Student: The target is the bacterial UPF0235 protein SAMN05421795_102169.

Target sequence: MSGMKKGALADLAQPGTRLEVRVTPKASRNAVTPPDETGTIRVQVTVMPEDGKANAAVTKLLAKALGVAPGRLRLIRGQTARDKLFEIE

Starting minibinder: SEEEMIRRAIEKQADFLRELLRDIKEDYDDPEEFFRDARVVIDLVVLDYRIAKKGRVSEEEERRLRRRLLEVAKEVKRELERELQ

The two are predicted to dock like this:
Amino acid sequence: MSGMKKGALADLAQPGTRLEVRVTPKASRNAVTPPDETGTIRVQVTVMPEDGKANAAVTKLLAKALGVAPGRLRLIRGQTARDKLFEIE
Amino acid sequence: SEEEMIRRAIEKQADFLRELLRDIKEDYDDPEEFFRDARVVIDLVVLDYRIAKKGRVSEEEERRLRRRLLEVAKEVKRELERELQ
Repeated sequence: MSGMKKGALADLAQPGTRLEVRVTPKASRNAVTPPDETGTIRVQVTVMPEDGKANAAVTKLLAKALGVAPGRLRLIRGQTARDKLFEIE
Repeated sequence: SEEEMIRRAIEKQADFLRELLRDIKEDYDDPEEFFRDARVVIDLVVLDYRIAKKGRVSEEEERRLRRRLLEVAKEVKRELERELQ
């Protein structure tokens, strides 16, 4: 499954839903993996953490996977961490 | 120089945003909606920049960054407008 497919996670795109995300930076490709048994969505990004690009890259990929406009995703927690919490507005 | 390093850092962010937005625009058929969402992405790029700099970003430096990123968003918006003609 490619994390680049639009809307693959659309069933999770209910307003008010909070999404737990685990980010892997410096990956060989960008990808979004459906939630595991803990409910955590895994997001791989090719960007380096020190380059100051992680939140923007994750938000773009997550929005595409959910089939929502990026402006509907709010990063609530984990701005500097690999474990992030998003809320769909 | 410090000024040259800042200029290069800003351009790296601009290149990154351009690549992001060129990918994002493929999902839009309305350039104004695209541009509205691009501004949200800009806010995230600025947040990430401040985090990488450990908050050591002056108001002037942030203004320069935002101005450059806005130029990029307008550039990609024009690309979308042309594609939709």

Tutor: Every structure and every effect on binding described here comes from computation, with no experiment behind it.

Student: The first round puts D27Q in the binder's first helix and L47Q in its second. What happens?

Tutor: The variant ranks far worse than its parent, the starting design. In the parent, binder D27 rests against target K6 and binder L47 against target Q79. The variant has no reliable placement on the target, so its contacts are unknown and neither mutation can be singled out.

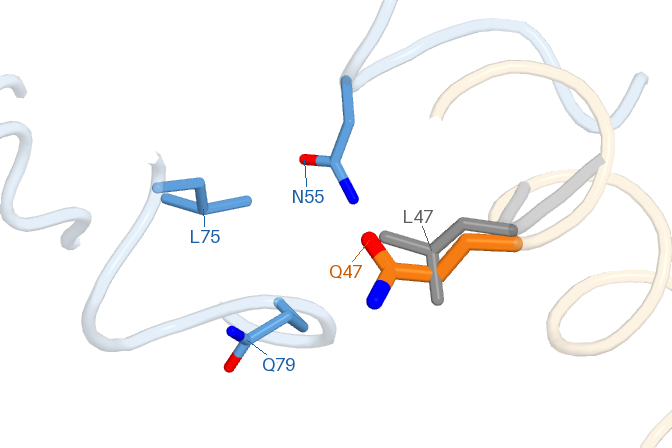
Binder mutation L47Q near target N55, L75 and Q79, with the old side chain gray, the new one orange and target residues blue. Each close-up shows one of several predicted models, with close polar atoms joined by dashes; only those that persist from model to model count as bonds in the text.

Student: What about Y28L, in a loop, with D48Y in the second helix?

Tutor: The ranking is about the same, and the parent stays. Binder Y28 only grazes the target, and L28 makes no lasting contact. Binder D48 hydrogen-bonds to the backbone of target A54, N55 and A56, and to the N55 side chain. Y48 instead bonds to target T59 and reaches L75. The binder shifts, and its D27 gains a salt bridge to target K64, so new contacts may offset the lost ones.

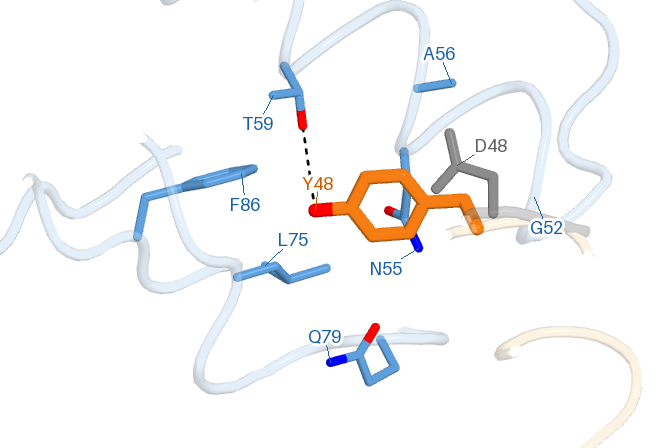
D48Y near target N55, A56, T59 and L75, with the old binder overlaid on the new pose.

Student: And L20R with D37E, one in each helix?

Tutor: Predicted binding is much weaker. Binder L20 lies against target A56 and K60, while binder D37 skims target A69, P70 and G71. No dependable complex emerges for the variant. Arginine beside a lysine could be repelled, though that is an inference.

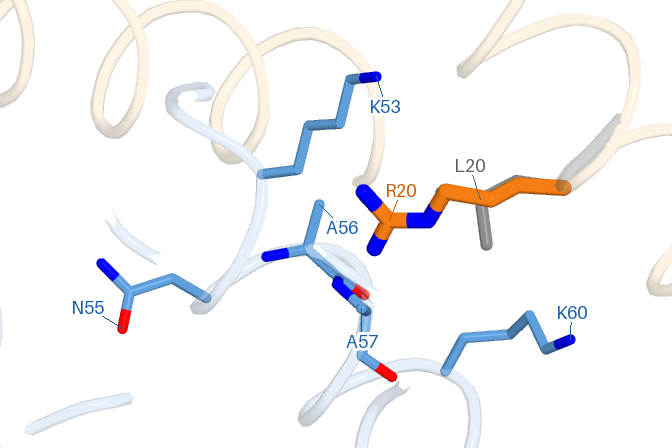
L20R overlaid on the parent's pose, near target K53, A56 and K60.

Student: Suppose D48Y is paired with D37F.

Tutor: That pair ranks far worse, with no trustworthy binding position. Since D48Y is tolerated alongside Y28L, either phenylalanine fits poorly near target P70 or the tyrosine depends on that loop mutation.

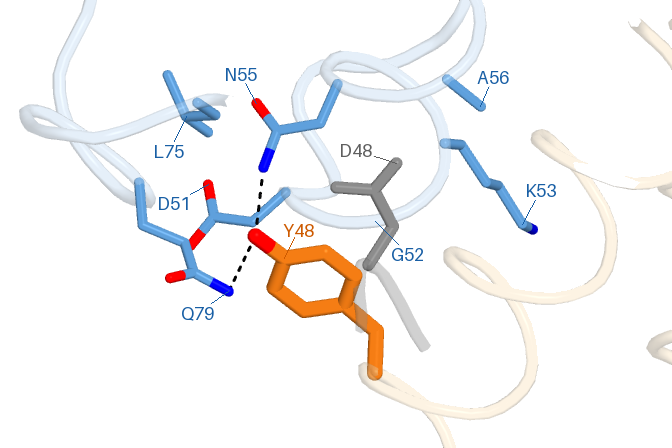
D48Y beside target G52, K53, N55 and A56.

Student: How do D37M and I51H, both in the second helix, fare?

Tutor: The predicted effect is strongly negative, and the binder's placement becomes uncertain. Binder I51 sits against target Q79 and T80, where a more polar histidine may fit less well. Losing the charge at binder position 37 could also matter.

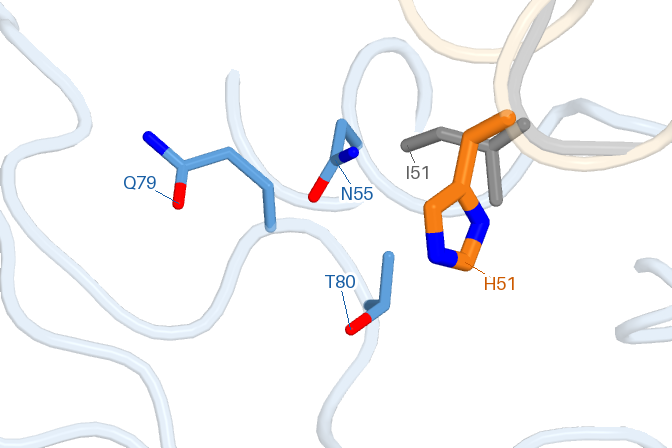
I51H overlaid on the parent's pose, near target N55, Q79 and T80.

Student: What comes of F16Y in the first helix, with L47R?

Tutor: It ranks far worse. In the parent, binder F16 lies on target K53 and A56, and binder L47 meets target Q79. Both mutations add polarity to nonpolar side chains, which may spoil that packing, but there is no credible new arrangement to inspect.

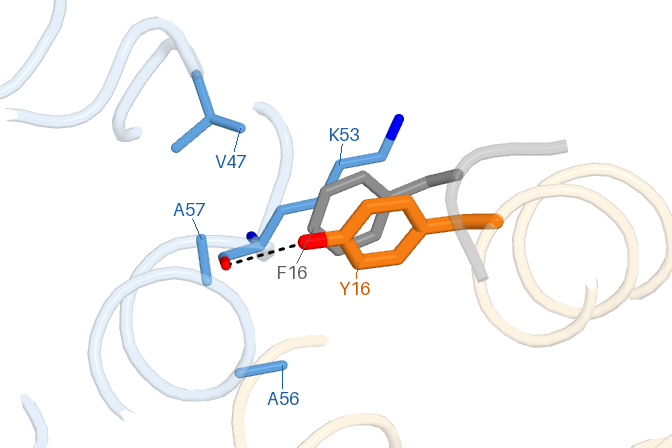
F16Y among target V47, K53, A56 and A57.

Student: And F16S together with D48I?

Tutor: This variant is predicted to bind far more weakly and cannot be placed reliably. Serine removes the ring that covers target K53 and A56, and isoleucine's side chain cannot make the hydrogen bonds of binder D48. Either loss might be enough.

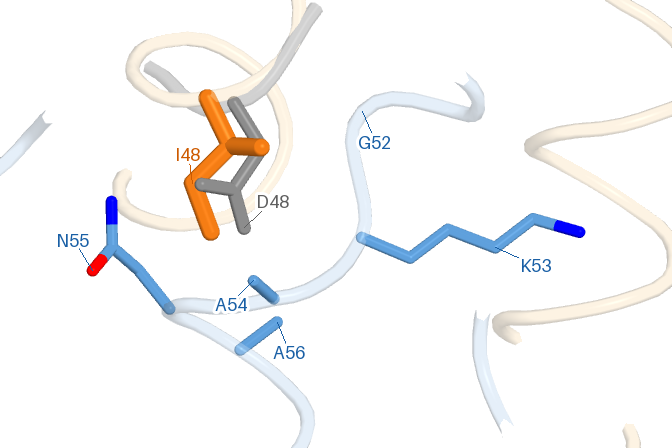
D48I overlaid on the parent's pose, beside target G52 through A56.

Student: What do R7E and I24L, both in the first helix, do?

Tutor: The design ranks better and becomes the parent, carrying both mutations forward. Binder position 7 has no stable target contact before or after. Binder residue 24 moves from target K60 to P70, while binder L20 loses touch with target A56. Leucine's different branching may suit the proline ring, but the contacts do not clearly explain the gain.

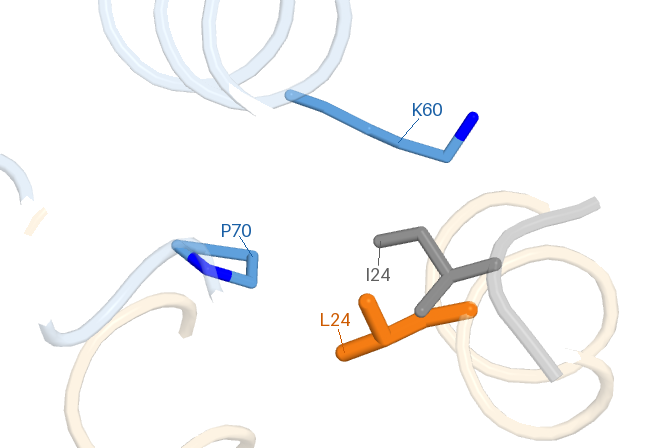
I24L with target K60 and P70.

Student: On that parent, what about D37W and V41W in the second helix?

Tutor: The predicted effect is large and negative. Binder D37 and V41 only brush the stretch from target A69 to G71. Two tryptophans may be too bulky there, although the variant gives no dependable structure to confirm it.

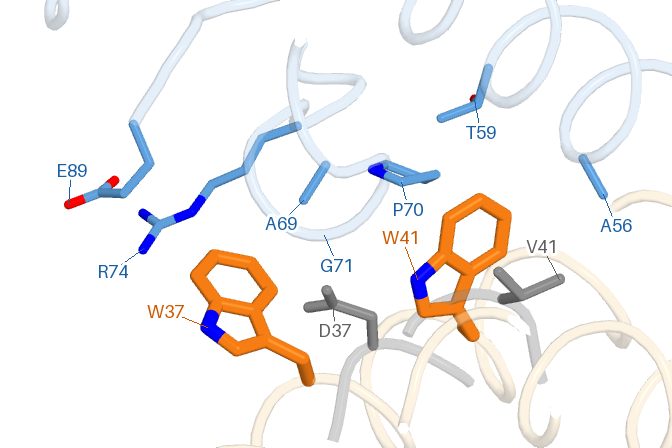
V41W and D37W near target A56, T59, P70 and G71.

Student: How does F16A with D48E compare?

Tutor: It ranks far worse, and its position on the target is unresolved. Alanine removes the ring lying against target K53. Glutamate keeps the charge of binder D48 but adds a carbon, which may carry it past the target backbone at A54 to A56.

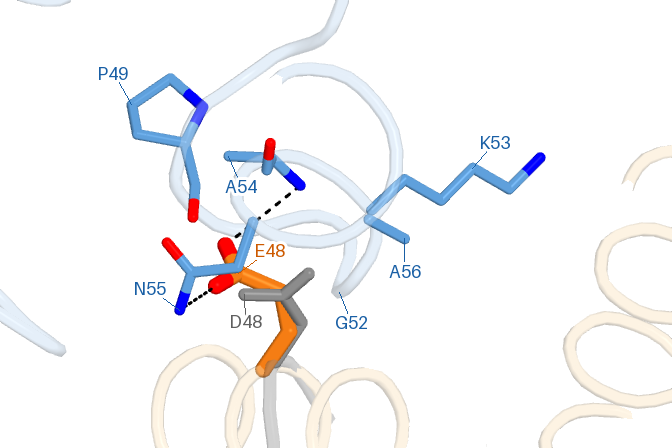
D48E beside target G52, K53, A54, N55 and A56.

Student: And D48N with I51M?

Tutor: Much weaker binding is predicted, again without a convincing placement. Asparagine keeps aspartate's size but loses its charge, making it a poorer partner for backbone NH groups. Methionine also alters the side chain facing target Q79 and T80, so the cause remains open.

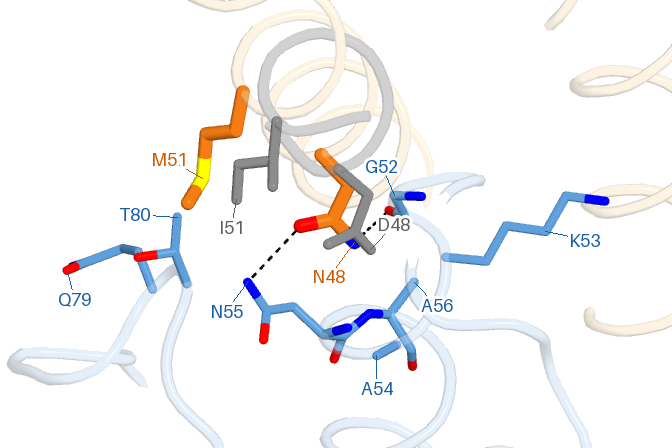
D48N and I51M near target A54, N55, A56, Q79 and T80.

Student: What happens with V41R and Y49R, both in the second helix?

Tutor: They rank far worse than the parent. Binder V41 is only marginally in touch with target P70, as is binder Y49 with target G52. The new contacts are uncertain, but two added positive charges may be unwelcome on a surface bearing target K53 and K60.

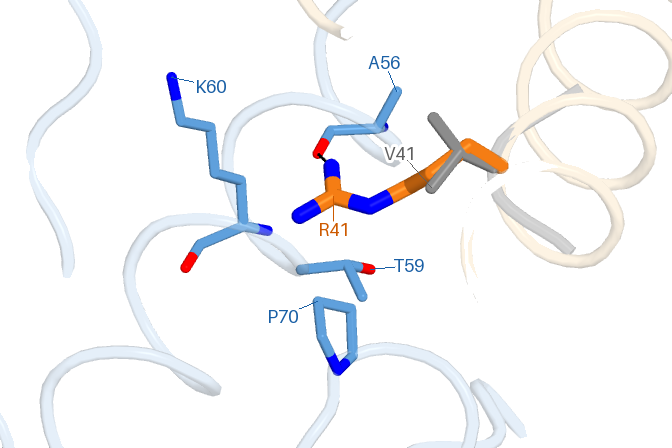
V41R near target A56, T59, K60 and P70.

Student: What about the neighbouring mutations V40H and V41F?

Tutor: This design is predicted to bind far more tightly, and it becomes the parent. Where binder V41 just grazes target P70, F41 nestles against target A56, T59, K60 and P70, plausibly filling a hollow lined by their nonpolar parts. Binder H40 keeps valine's contact with target G71, reaches R74, and hydrogen-bonds to the target backbone at P70 and L73. Binder D37 also gains a backbone bond to target G71, though binder L24 leaves target P70. This round alone cannot divide the credit.

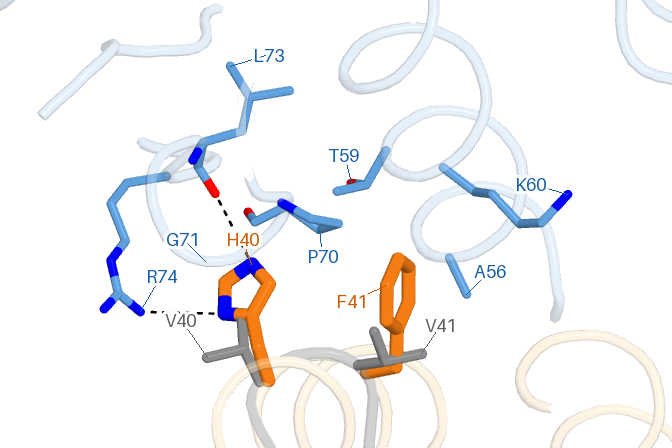
V40H and V41F among target A56, T59, K60, P70, G71, L73 and R74.

Student: From there, how do F16L and L47G fare?

Tutor: The predicted effect is strongly negative. Binder F16 touches target K53 and A56, and binder L47 touches target Q79, but neither smaller replacement holds a contact. The hydrogen bonds to target G71 and L73 also disappear. Bulk at one or both positions seems to help seat the binder.

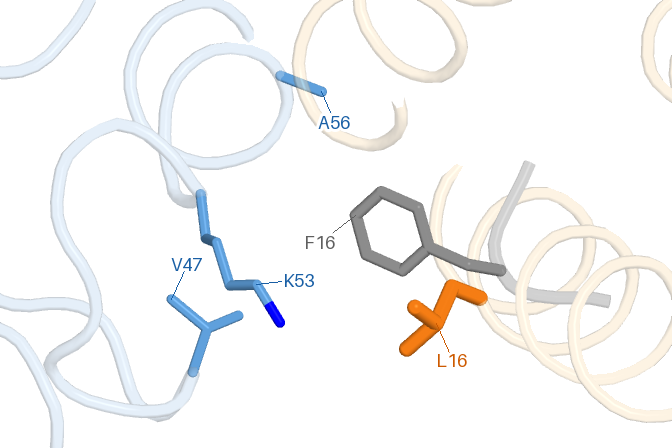
F16L near target V47, K53 and A56.

Student: And L20F with D48N?

Tutor: That ranks worse. Binder F20 covers target A56 and K60 just as leucine does. Binder N48, however, gives up the hydrogen bonds to target A54, N55 and A56 and bonds to target Q79 instead. That loss is the likelier cause, and new salt bridges to target D51 and K64 apparently do not make up for it.

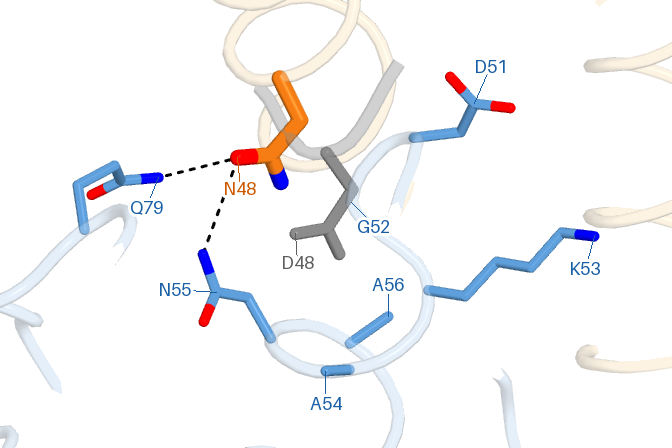
D48N with target G52, A54, N55, A56 and Q79.

Student: What does D37E do when combined with H40V, which restores the valine?

Tutor: The predicted effect is positive, and both mutations enter the parent. Binder E37 keeps aspartate's contact with target P70 and its bond to the G71 backbone, and its longer chain also reaches target A69. Binder V40 touches only target G71. Histidine's hydrogen bonds thus look dispensable here, which suggests that F41 drives much of the earlier gain.

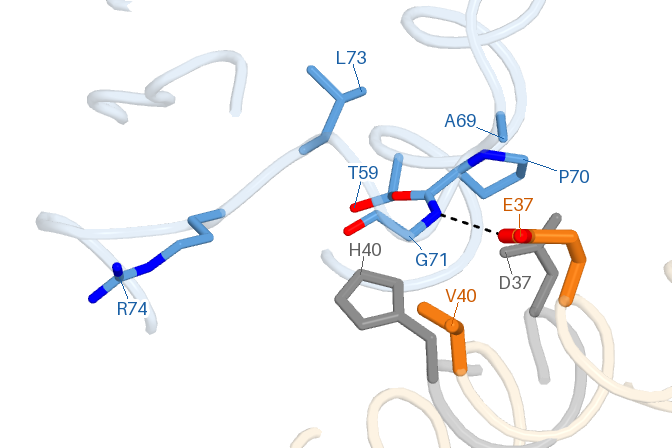
H40V and D37E near target A69, P70, G71, L73 and R74.

Student: How about E37D with F41L?

Tutor: The variant is predicted to bind more weakly. Binder D37 still meets target P70 but loses A69 and the bond to G71. Binder L41 only skims the surface that phenylalanine covers. Both side chains are smaller, and both may fall short of the target.

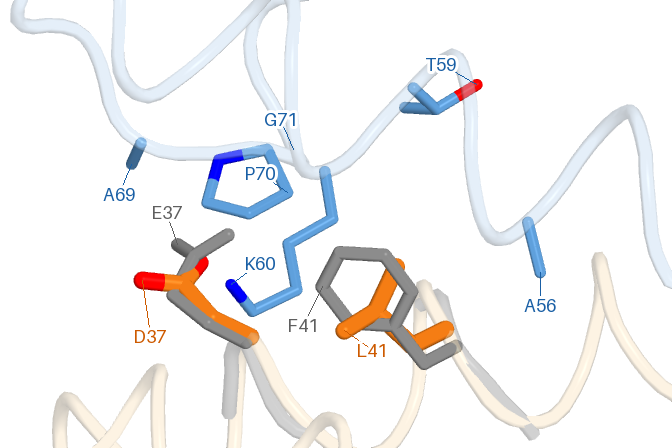
F41L and E37D near target A56, K60, A69, P70 and G71.

Student: And V45A with L47F, in the second helix?

Tutor: It ranks worse than the parent. Binder A45 loses valine's faint contact with target A56. Binder F47 still lies on target Q79, but binder I51 no longer does, so the ring may displace its neighbour.

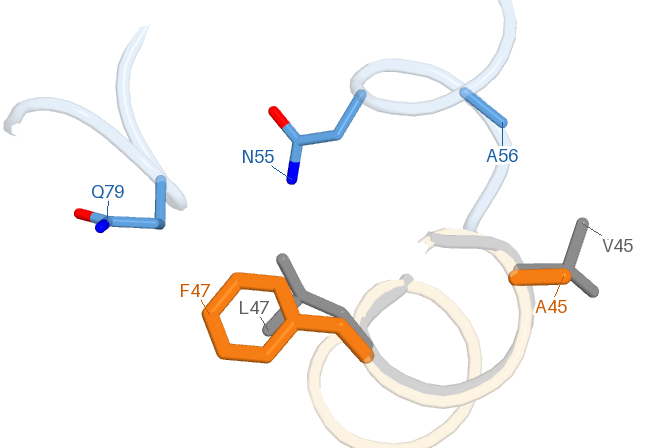
L47F and V45A with target N55, A56 and Q79.

Student: What about K12W in the first helix, with V40F?

Tutor: The predicted effect is roughly neutral, so the parent is kept. Binder K12 sits near the like charge of target K53, whereas W12 rests on target D51. Binder F40 adds target T59 and P70 to valine's contact with G71. These changes look helpful, and the contacts do not explain why the ranking stays put.

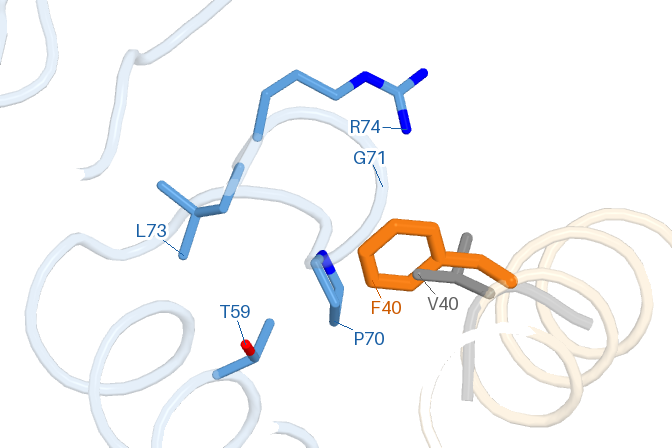
V40F near target T59, P70 and G71.

Student: Which design is best overall?

Tutor: The one carrying R7E, I24L, D37E and V41F. It ranks far better than the start, and its interface is predicted with confidence.

Its sequence: SEEEMIERAIEKQADFLRELLRDLKEDYDDPEEFFREARVFIDLVVLDYRIAKKGRVSEEEERRLRRRLLEVAKEVKRELERELQ

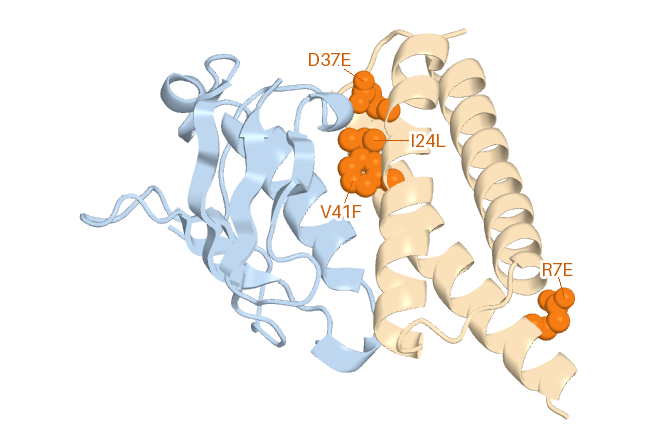
The whole final complex, with the target pale blue, the binder pale orange and side chains that differ from the start as orange spheres.

Student: What does this target want from a binder?

Tutor: The predictions favor nonpolar side chains along the target helix from K53 to K60: binder F16, L20, L44 and F41, whose ring also reaches target P70. Binder L47 and I51 extend the packing to target Q79 and T80.

They also favor well-placed acids. Binder D48 accepts hydrogen bonds from the target backbone at A54 to A56, binder E37 bonds to the backbone of target G71, and binder D23 pairs with target K60. D23 and L44 are never mutated, so their roles rest on modelled contacts alone. Valine is enough at binder position 40.

The predictions disfavor shrinking binder F16 or F41, putting polar side chains at positions 20, 41 or 47, placing bulky nonpolar ones at 37, and replacing D48, although tyrosine there is tolerated once in a shifted pose. Because the mutations come in pairs, each of these cautions is an inference.